# Mutating a minibinder against a DUF3168 protein

The target is a DUF3168 domain-containing protein from Micrococcales.

Target sequence: MTTGVGMYPSIGAATAAVKTAVHAAVISALAADPDGVEVAFGFVWPPPHLWDIVAVTSTRTTPGDGTVSPNRRRQMTVYQDLSVLSFRVTDDEQVVHDRAYAILAAIDEHLREDPTLDGAVLWVLSDDVASDGATTEEDAGQGRVCEIAVTYAAQIIVTR

Starting binder: SIKNFKNMSEEEKKEVLREAFRENKGKSPEEIVLIAYQAMIAEGAQFTPLDFFKTFIKVLNEQ

Modelled complex:
Amino acid sequence: MTTGVGMYPSIGAATAAVKTAVHAAVISALAADPDGVEVAFGFVWPPPHLWDIVAVTSTRTTPGDGTVSPNRRRQMTVYQDLSVLSFRVTDDEQVVHDRAYAILAAIDEHLREDPTLDGAVLWVLSDDVASDGATTEEDAGQGRVCEIAVTYAAQIIVTR
Amino acid sequence: SIKNFKNMSEEEKKEVLREAFRENKGKSPEEIVLIAYQAMIAEGAQFTPLDFFKTFIKVLNEQ
């Protein structure tokens, strides 16, 4: 029976479903991007557009901030990590910075418009955003990369 | 073999990408980065995009 929004028979089922739903949402969020963004399930697969990548990476599930609500069995939080990455052969770090953050903004906007991920979760919110901001440790010649590590927190119900 | 890219030392990683530059002399850095990335995937290499691009940048600046 799959009639409940964000309801799953196990932690494992919820964890797997959230990664799948976030991956689909990221694809939808970026479908209209004029330059194209490669959206990967995990850290692999080769894009024809290497310059800009979103990888839907690690997933982990913990109890939610609250305990069980009166109307729910076990509310739990699934944390989904993303890596948003832009690379260019350039000496201008702002180019990759601005591109990576524009991609993140498009993802965030899509999630605000569909916070249930088409019924896969109760709601999803951004939790953590971190970036080194630096491309290389030593050499500021050619080539810049910006990587944003992002975590989304999705609330779900485990029925057991 | 480049299957274990993520477990290589920094110098070993650089040598993998130096070979890509040697084999593709005359091509733009944009073309070389694509060729190298796709070769990594075709070989089933374990790597992260960030580690790959950081390494590529270091080798690019040796050229």

Every structure and binding outcome here comes from computation rather than experiment.

## Trial 1: L34R, Y37W and I41M

The L34R/Y37W/I41M variant is predicted to bind more tightly than the starting binder. In the binder's second helix, L34 only grazes the target, whereas R34 lies against target P47 and W51 and hydrogen-bonds to the P48 backbone. W37 extends tyrosine's contact with target P47 to V44 and P48, and M41 keeps W45 while trading P46 for P47. Longer side chains plausibly cover this proline-rich loop better, though none can be credited alone. This variant becomes the parent sequence, the best so far, on which further mutations are made.

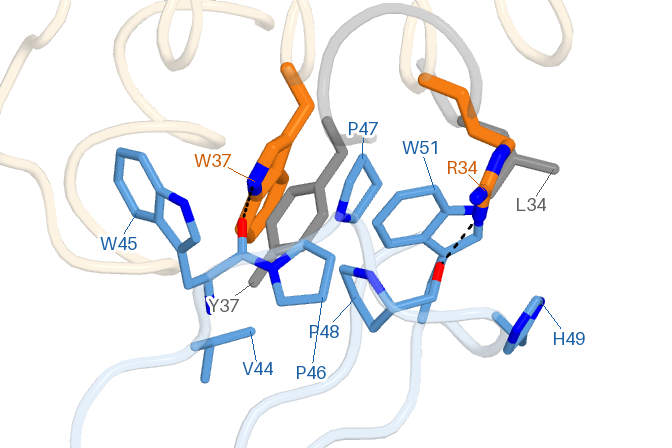
L34R and Y37W beside target V44, P47, P48 and W51, with old side chains gray, new ones orange and target residues blue. These views use one predicted model apiece and draw its polar contacts as dashes; some don't hold up in repeat predictions, and the text doesn't count them.

## Trial 2: F53L

The modelled interaction between the target and the F53L variant benefits. In the third helix, leucine keeps the ring's contacts with target W51, L85 and F87, but both it and binder I57 lose target V145. Leucine evidently suits this hydrophobic patch, although the lost contacts do not explain a gain. L53 is carried forward.

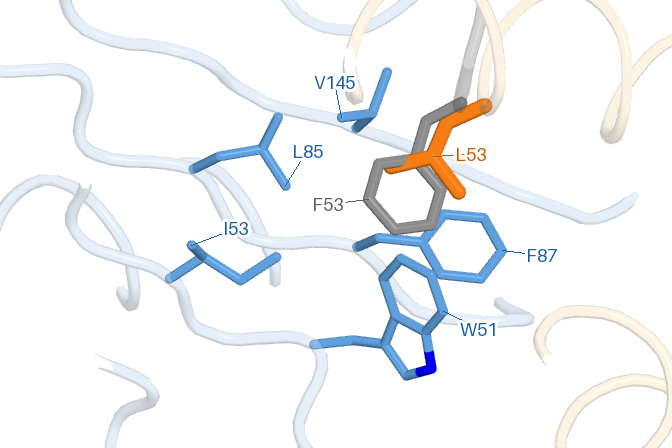
F53L among target W51, L85, F87 and V145.

## Trial 3: N4D, E30D and L53F

Predicted engagement of the target by the N4D/E30D/L53F variant wanes. Binder position 4, in a loop, makes no lasting contact before or after. F53 and I57 regain target V145, but D30, in the second helix, nearly loses V89, and R34 no longer rests on P47. The individual effects cannot be separated, and the parent sequence stays.

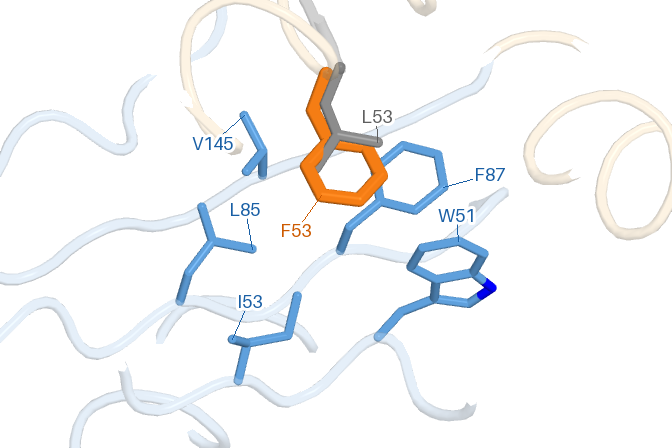
L53F with target W51, L85, F87 and V145.

## Trial 4: Q38M

The Q38M variant is expected to bind less tightly than the parent sequence. Q38, in the second helix, leans on target P47, while methionine finds no stable partner. Binder R34 also loses its hold on target P47 and its hydrogen bond to H49, which may outweigh I57 regaining V145. In this background, glutamine stays.

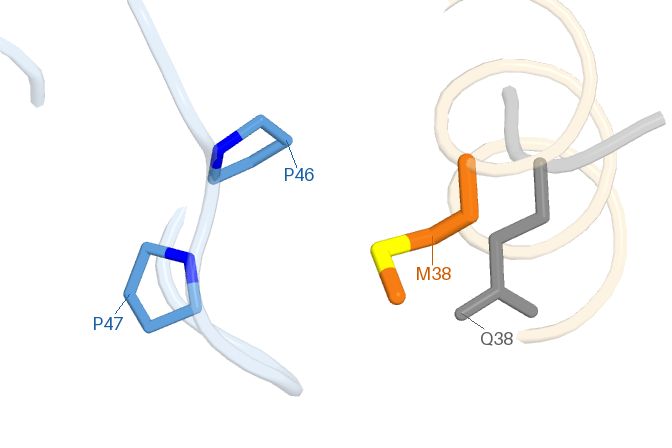
Q38M near target P46 and P47.

## Trial 5: V33L, R34H and F47Y

The computed interaction with the V33L/R34H/F47Y variant suffers badly, and no reliable bound structure emerges. In the parent sequence, V33 sits against target W51 and F87, R34 hydrogen-bonds to P47, P48 and H49, and the binder's loop residue F47 only brushes F43 and W45. Leucine may crowd the aromatic rings, and histidine lacks arginine's reach, but neither is tested alone.

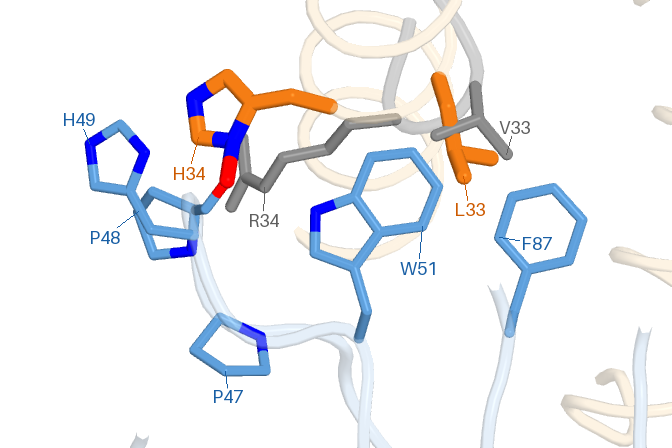
R34H and V33L near target P47, P48, H49, W51 and F87.

## Trial 6: E30R, L53A and I57E

Predicted engagement by the E30R/L53A/I57E variant falls sharply, leaving its placement uncertain. The mutations reverse a charge beside target V89, shrink the side chain covering W51, L85 and F87, and put a carboxylate where the third helix's I57 meets F87, G143 and R144. Loss of hydrophobic packing is a likely cause.

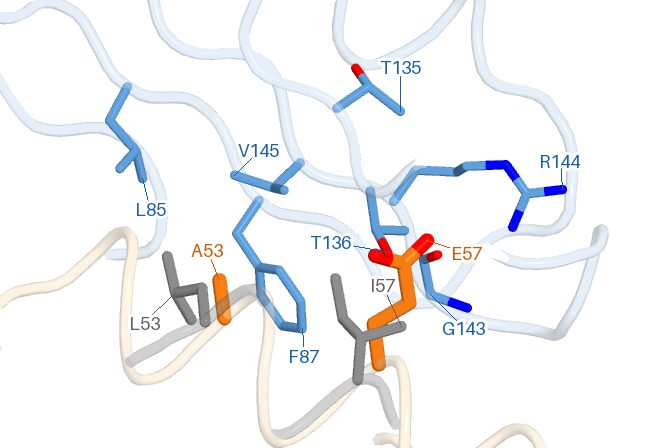
I57E and L53A near target L85, F87, G143 and R144.

## Trial 7: L50V

The L50V variant is predicted to bind less tightly than the parent sequence. Binder L50, in the third helix, lies on target V145 and E147. Valine keeps E147 and touches L85, leaving V145 to binder K54 and I57. Farther away, R34 loses target P47 and its bond to H49, so the shorter side chain may change how the whole binder sits. Leucine stays.

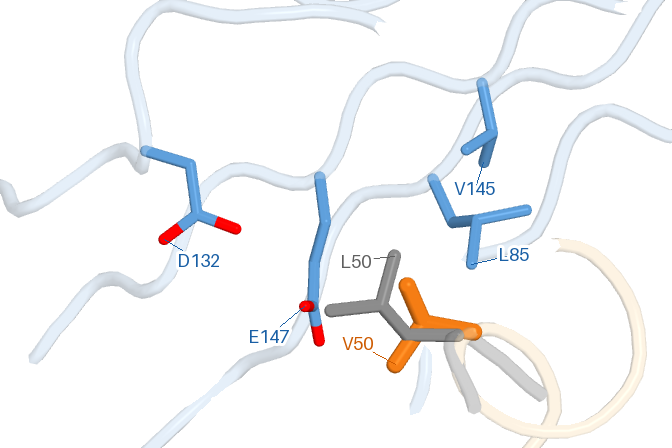
L50V beside target L85, V145 and E147.

## Trial 8: V33F, L53V and K58H

The modelled interaction with the V33F/L53V/K58H variant suffers heavily, with no dependable binding arrangement. Binder positions 33 and 53 both face target W51 and F87, so enlarging one and shortening the other may spoil a shared fit. K58, in the third helix, only skims target E137 and E138, making it a less obvious suspect.

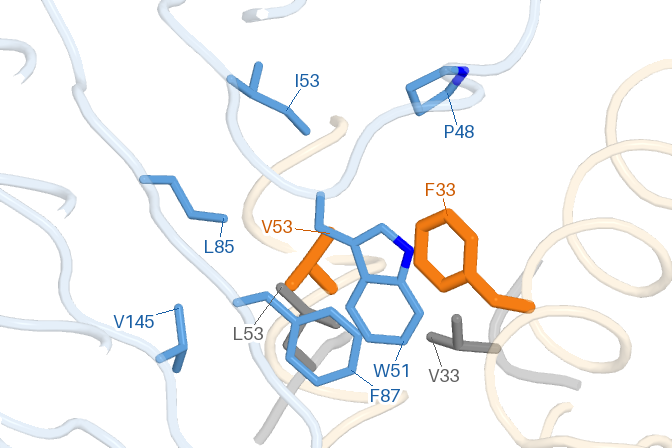
L53V and V33F around target W51, L85 and F87.

## Trial 9: R34Q, W37Y and M41I

Computed engagement by the R34Q/W37Y/M41I variant wanes greatly. Q34 lacks arginine's hydrogen bonds to the target loop. Y37 rests on target L50 instead of V44, P47, P48 and W51, and I41 gives up W45 and P47. Binder Q38 gains a bond to the target's P48 backbone, but L53 loses W51 and L85. The binder appears to shift when these side chains shrink together, and the parent sequence stays.

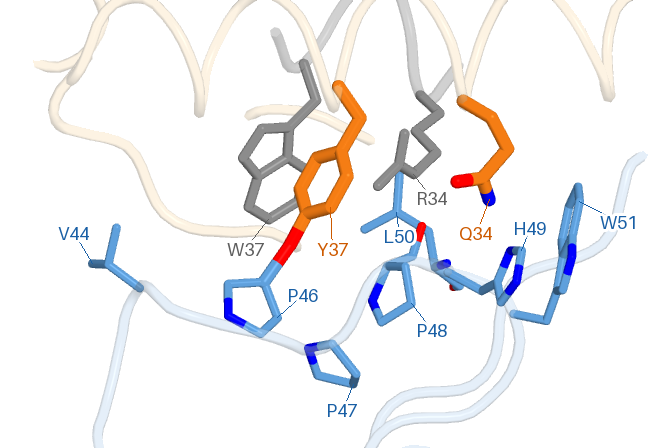
W37Y and R34Q along target V44, P47, P48, L50 and W51.

## Trial 10: E30D

The E30D variant is predicted to bind far less tightly than the parent sequence. Aspartate keeps the charge but is a methylene shorter, and here it scarcely reaches target V89. Binder R34 exchanges its contacts with target P47 and its earlier H49 bond for W51 and the H49 backbone. These modest changes do not fully explain so large a drop.

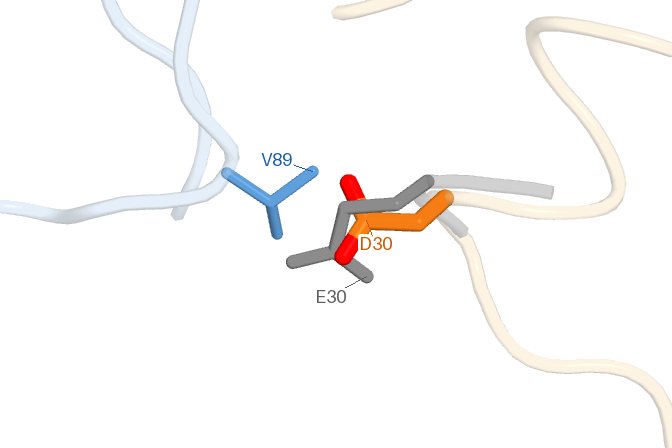
E30D next to target V89.

## Trial 11: M41E

The predicted interaction with the M41E variant suffers. Glutamate keeps methionine's contacts with target W45 and P47 and adds P46, while binder R34 again lets go of P47. A charge against tryptophan and proline rings probably pays for shedding water without gaining a partner, so touching more residues need not help. M41 stays.

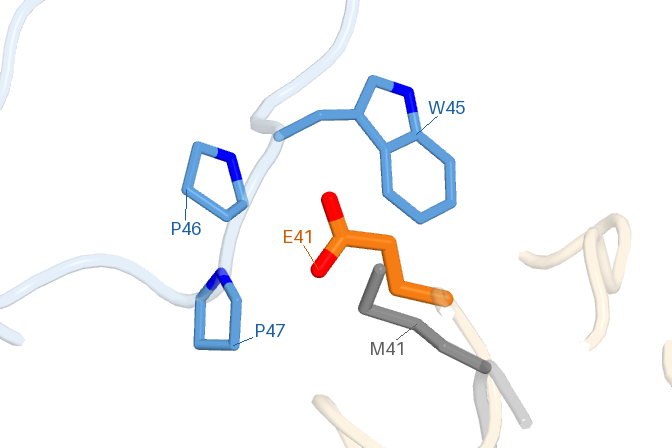
M41E against target W45, P46 and P47.

## Trial 12: L50Q, L53E and K58P

Modelled engagement by the L50Q/L53E/K58P variant drops steeply, and its position on the target is unresolved. Polar side chains replace the binder leucines that cover target V145, W51, L85 and F87. Proline, which cannot donate a backbone hydrogen bond, may also distort the third helix. Any of these could contribute.

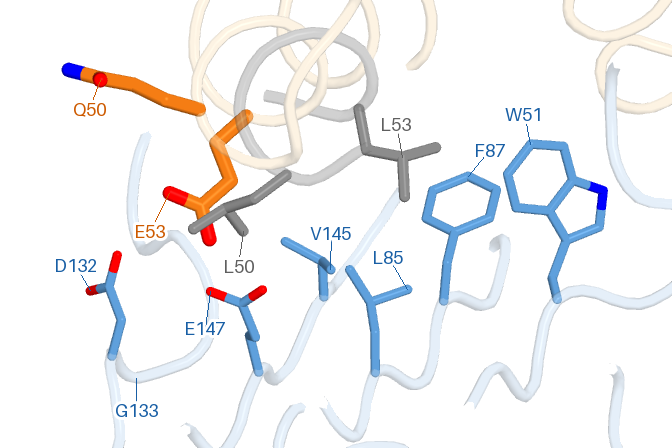
L53E and L50Q, laid onto the earlier design's pose, near target W51, L85, F87, V145 and E147.

## Trial 13: V33I, R34W and I57L

The V33I/R34W/I57L variant is expected to bind far less tightly than the parent sequence, and yields no trustworthy complex. Tryptophan cannot reproduce R34's network of bonds to the target loop. The other mutations remain hydrophobic but alter the shapes that meet target F87, so nonpolar character alone may not be enough.

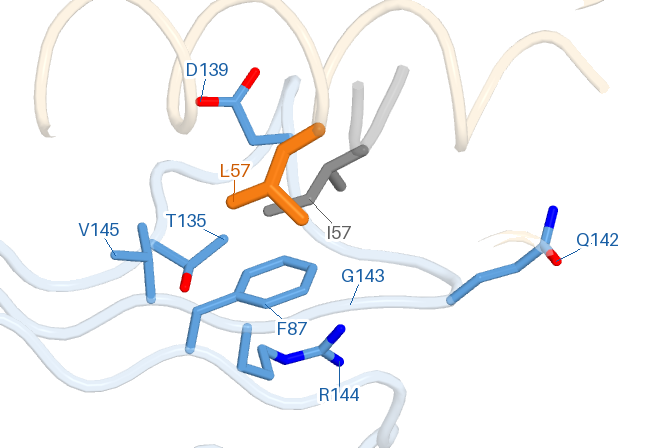
I57L near target F87, G143 and R144.

## Trial 14: N61I

The computed interaction with the N61I variant suffers severely, with no convincing bound pose. Near the end of the third helix, N61 lies on target G141 and hydrogen-bonds to the Q142 backbone. Isoleucine's side chain cannot make that bond, which suggests that this site needs a polar anchor.

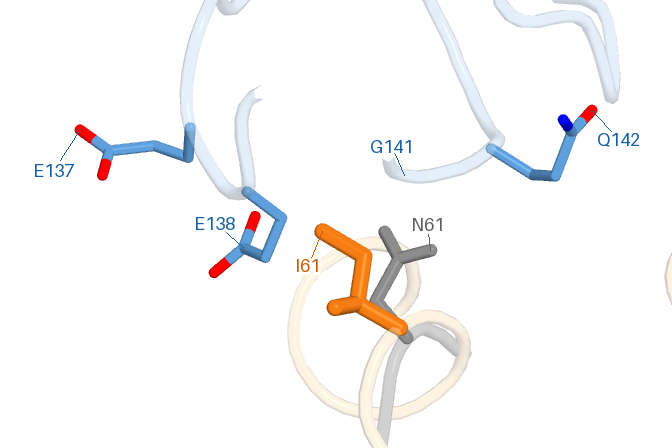
N61I, laid onto the earlier design's pose, beside target G141 and Q142.

## Trial 15: E30D, R34H and L50Q

Predicted engagement by the E30D/R34H/L50Q variant wanes drastically, and the binder cannot be placed with confidence. The mutations disturb side chains facing target V89, the P47–H49 stretch, and V145 and E147. Since E30D alone is already costly in this parent sequence, the other mutations' shares are unknown.

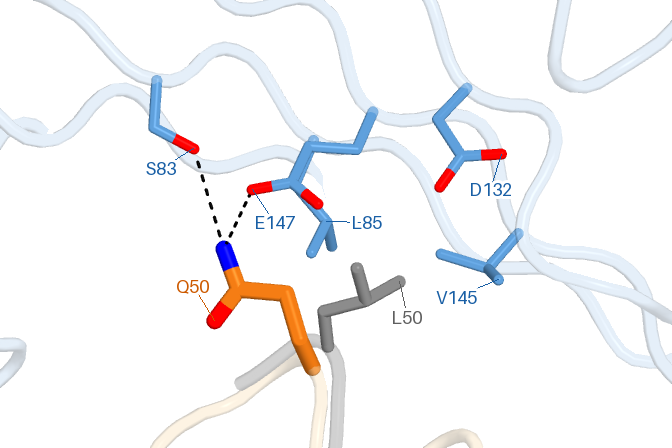
L50Q near target L85, V145 and E147.

## Trial 16: E30D, Q38M and L53F

The E30D/Q38M/L53F variant is predicted to bind more tightly than the parent sequence. D30 now holds target V89, and M38 settles on P46, where glutamine touched P47. F53 and I57 regain target V145 and binder L50 adds L85, although R34's bond to H49 and W37's contact with P48 disappear.

E30D and Q38M each lose alone, and L53F reverses an earlier gain. Together they may allow a slightly different seating, showing that effects need not add up. All three are carried forward.

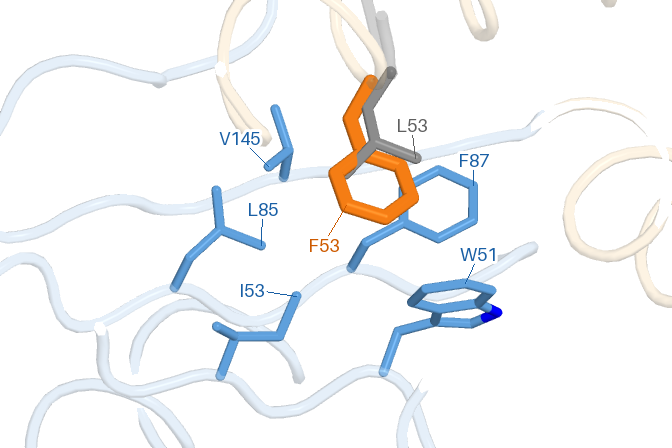
L53F amid target W51, L85, F87 and V145.

## Trial 17: I57V

The modelled interaction with the I57V variant suffers greatly, and no credible bound arrangement remains. Binder I57 spans target F87, D139, G143, R144 and V145. Valine is only one carbon smaller, so this site appears to depend on isoleucine's full reach. The parent sequence stays.

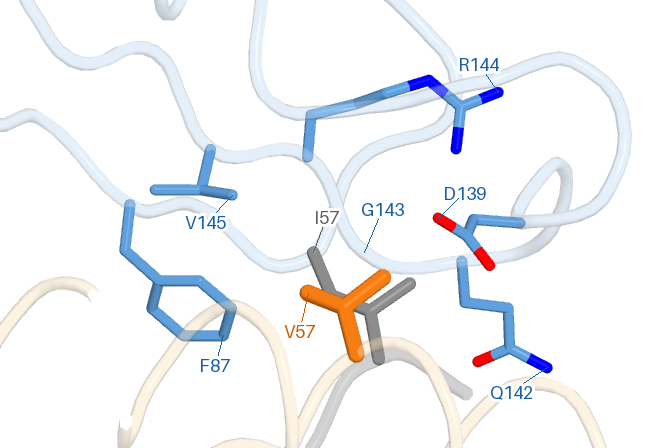
I57V among target F87, D139, G143, R144 and V145.

## What the target wants from a binder

The best design comes from trial 16 and carries E30D, L34R, Y37W, Q38M and I41M, with its original F53 restored. It has a confidently modelled interface and is predicted to bind far better than the starting binder.

Final binder: SIKNFKNMSEEEKKEVLREAFRENKGKSPDEIVRIAWMAMMAEGAQFTPLDFFKTFIKVLNEQ

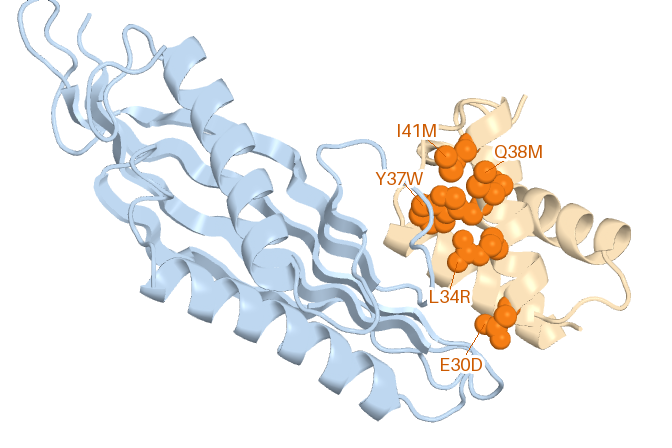
The whole final complex, with the target pale blue, the binder pale orange and side chains that differ from the start as orange spheres.

The predictions favor closely fitted hydrophobic side chains over target W51, L85, F87 and V145: binder V33, L50, I57, and leucine or phenylalanine at 53, depending on the background. Binder F56 also covers target F87, and K54 forms a salt bridge with D132, though neither is varied.

Along the target's F43–H49 loop, they favor binder R34 for backbone hydrogen bonding, with W37 and M41 for broad packing. At the edges, they favor binder N61 bonded to the target's Q142 backbone and an acidic residue at 30 that reaches target V89. D30 and M38 are favored only together and with F53.

The predictions argue against shortening binder L50 or I57, putting a negative charge at 41, and removing the hydrogen bond at 61. Less directly, since those mutations come in groups, they discourage enlarging V33, replacing R34 and placing polar residues on the hydrophobic face of the third helix.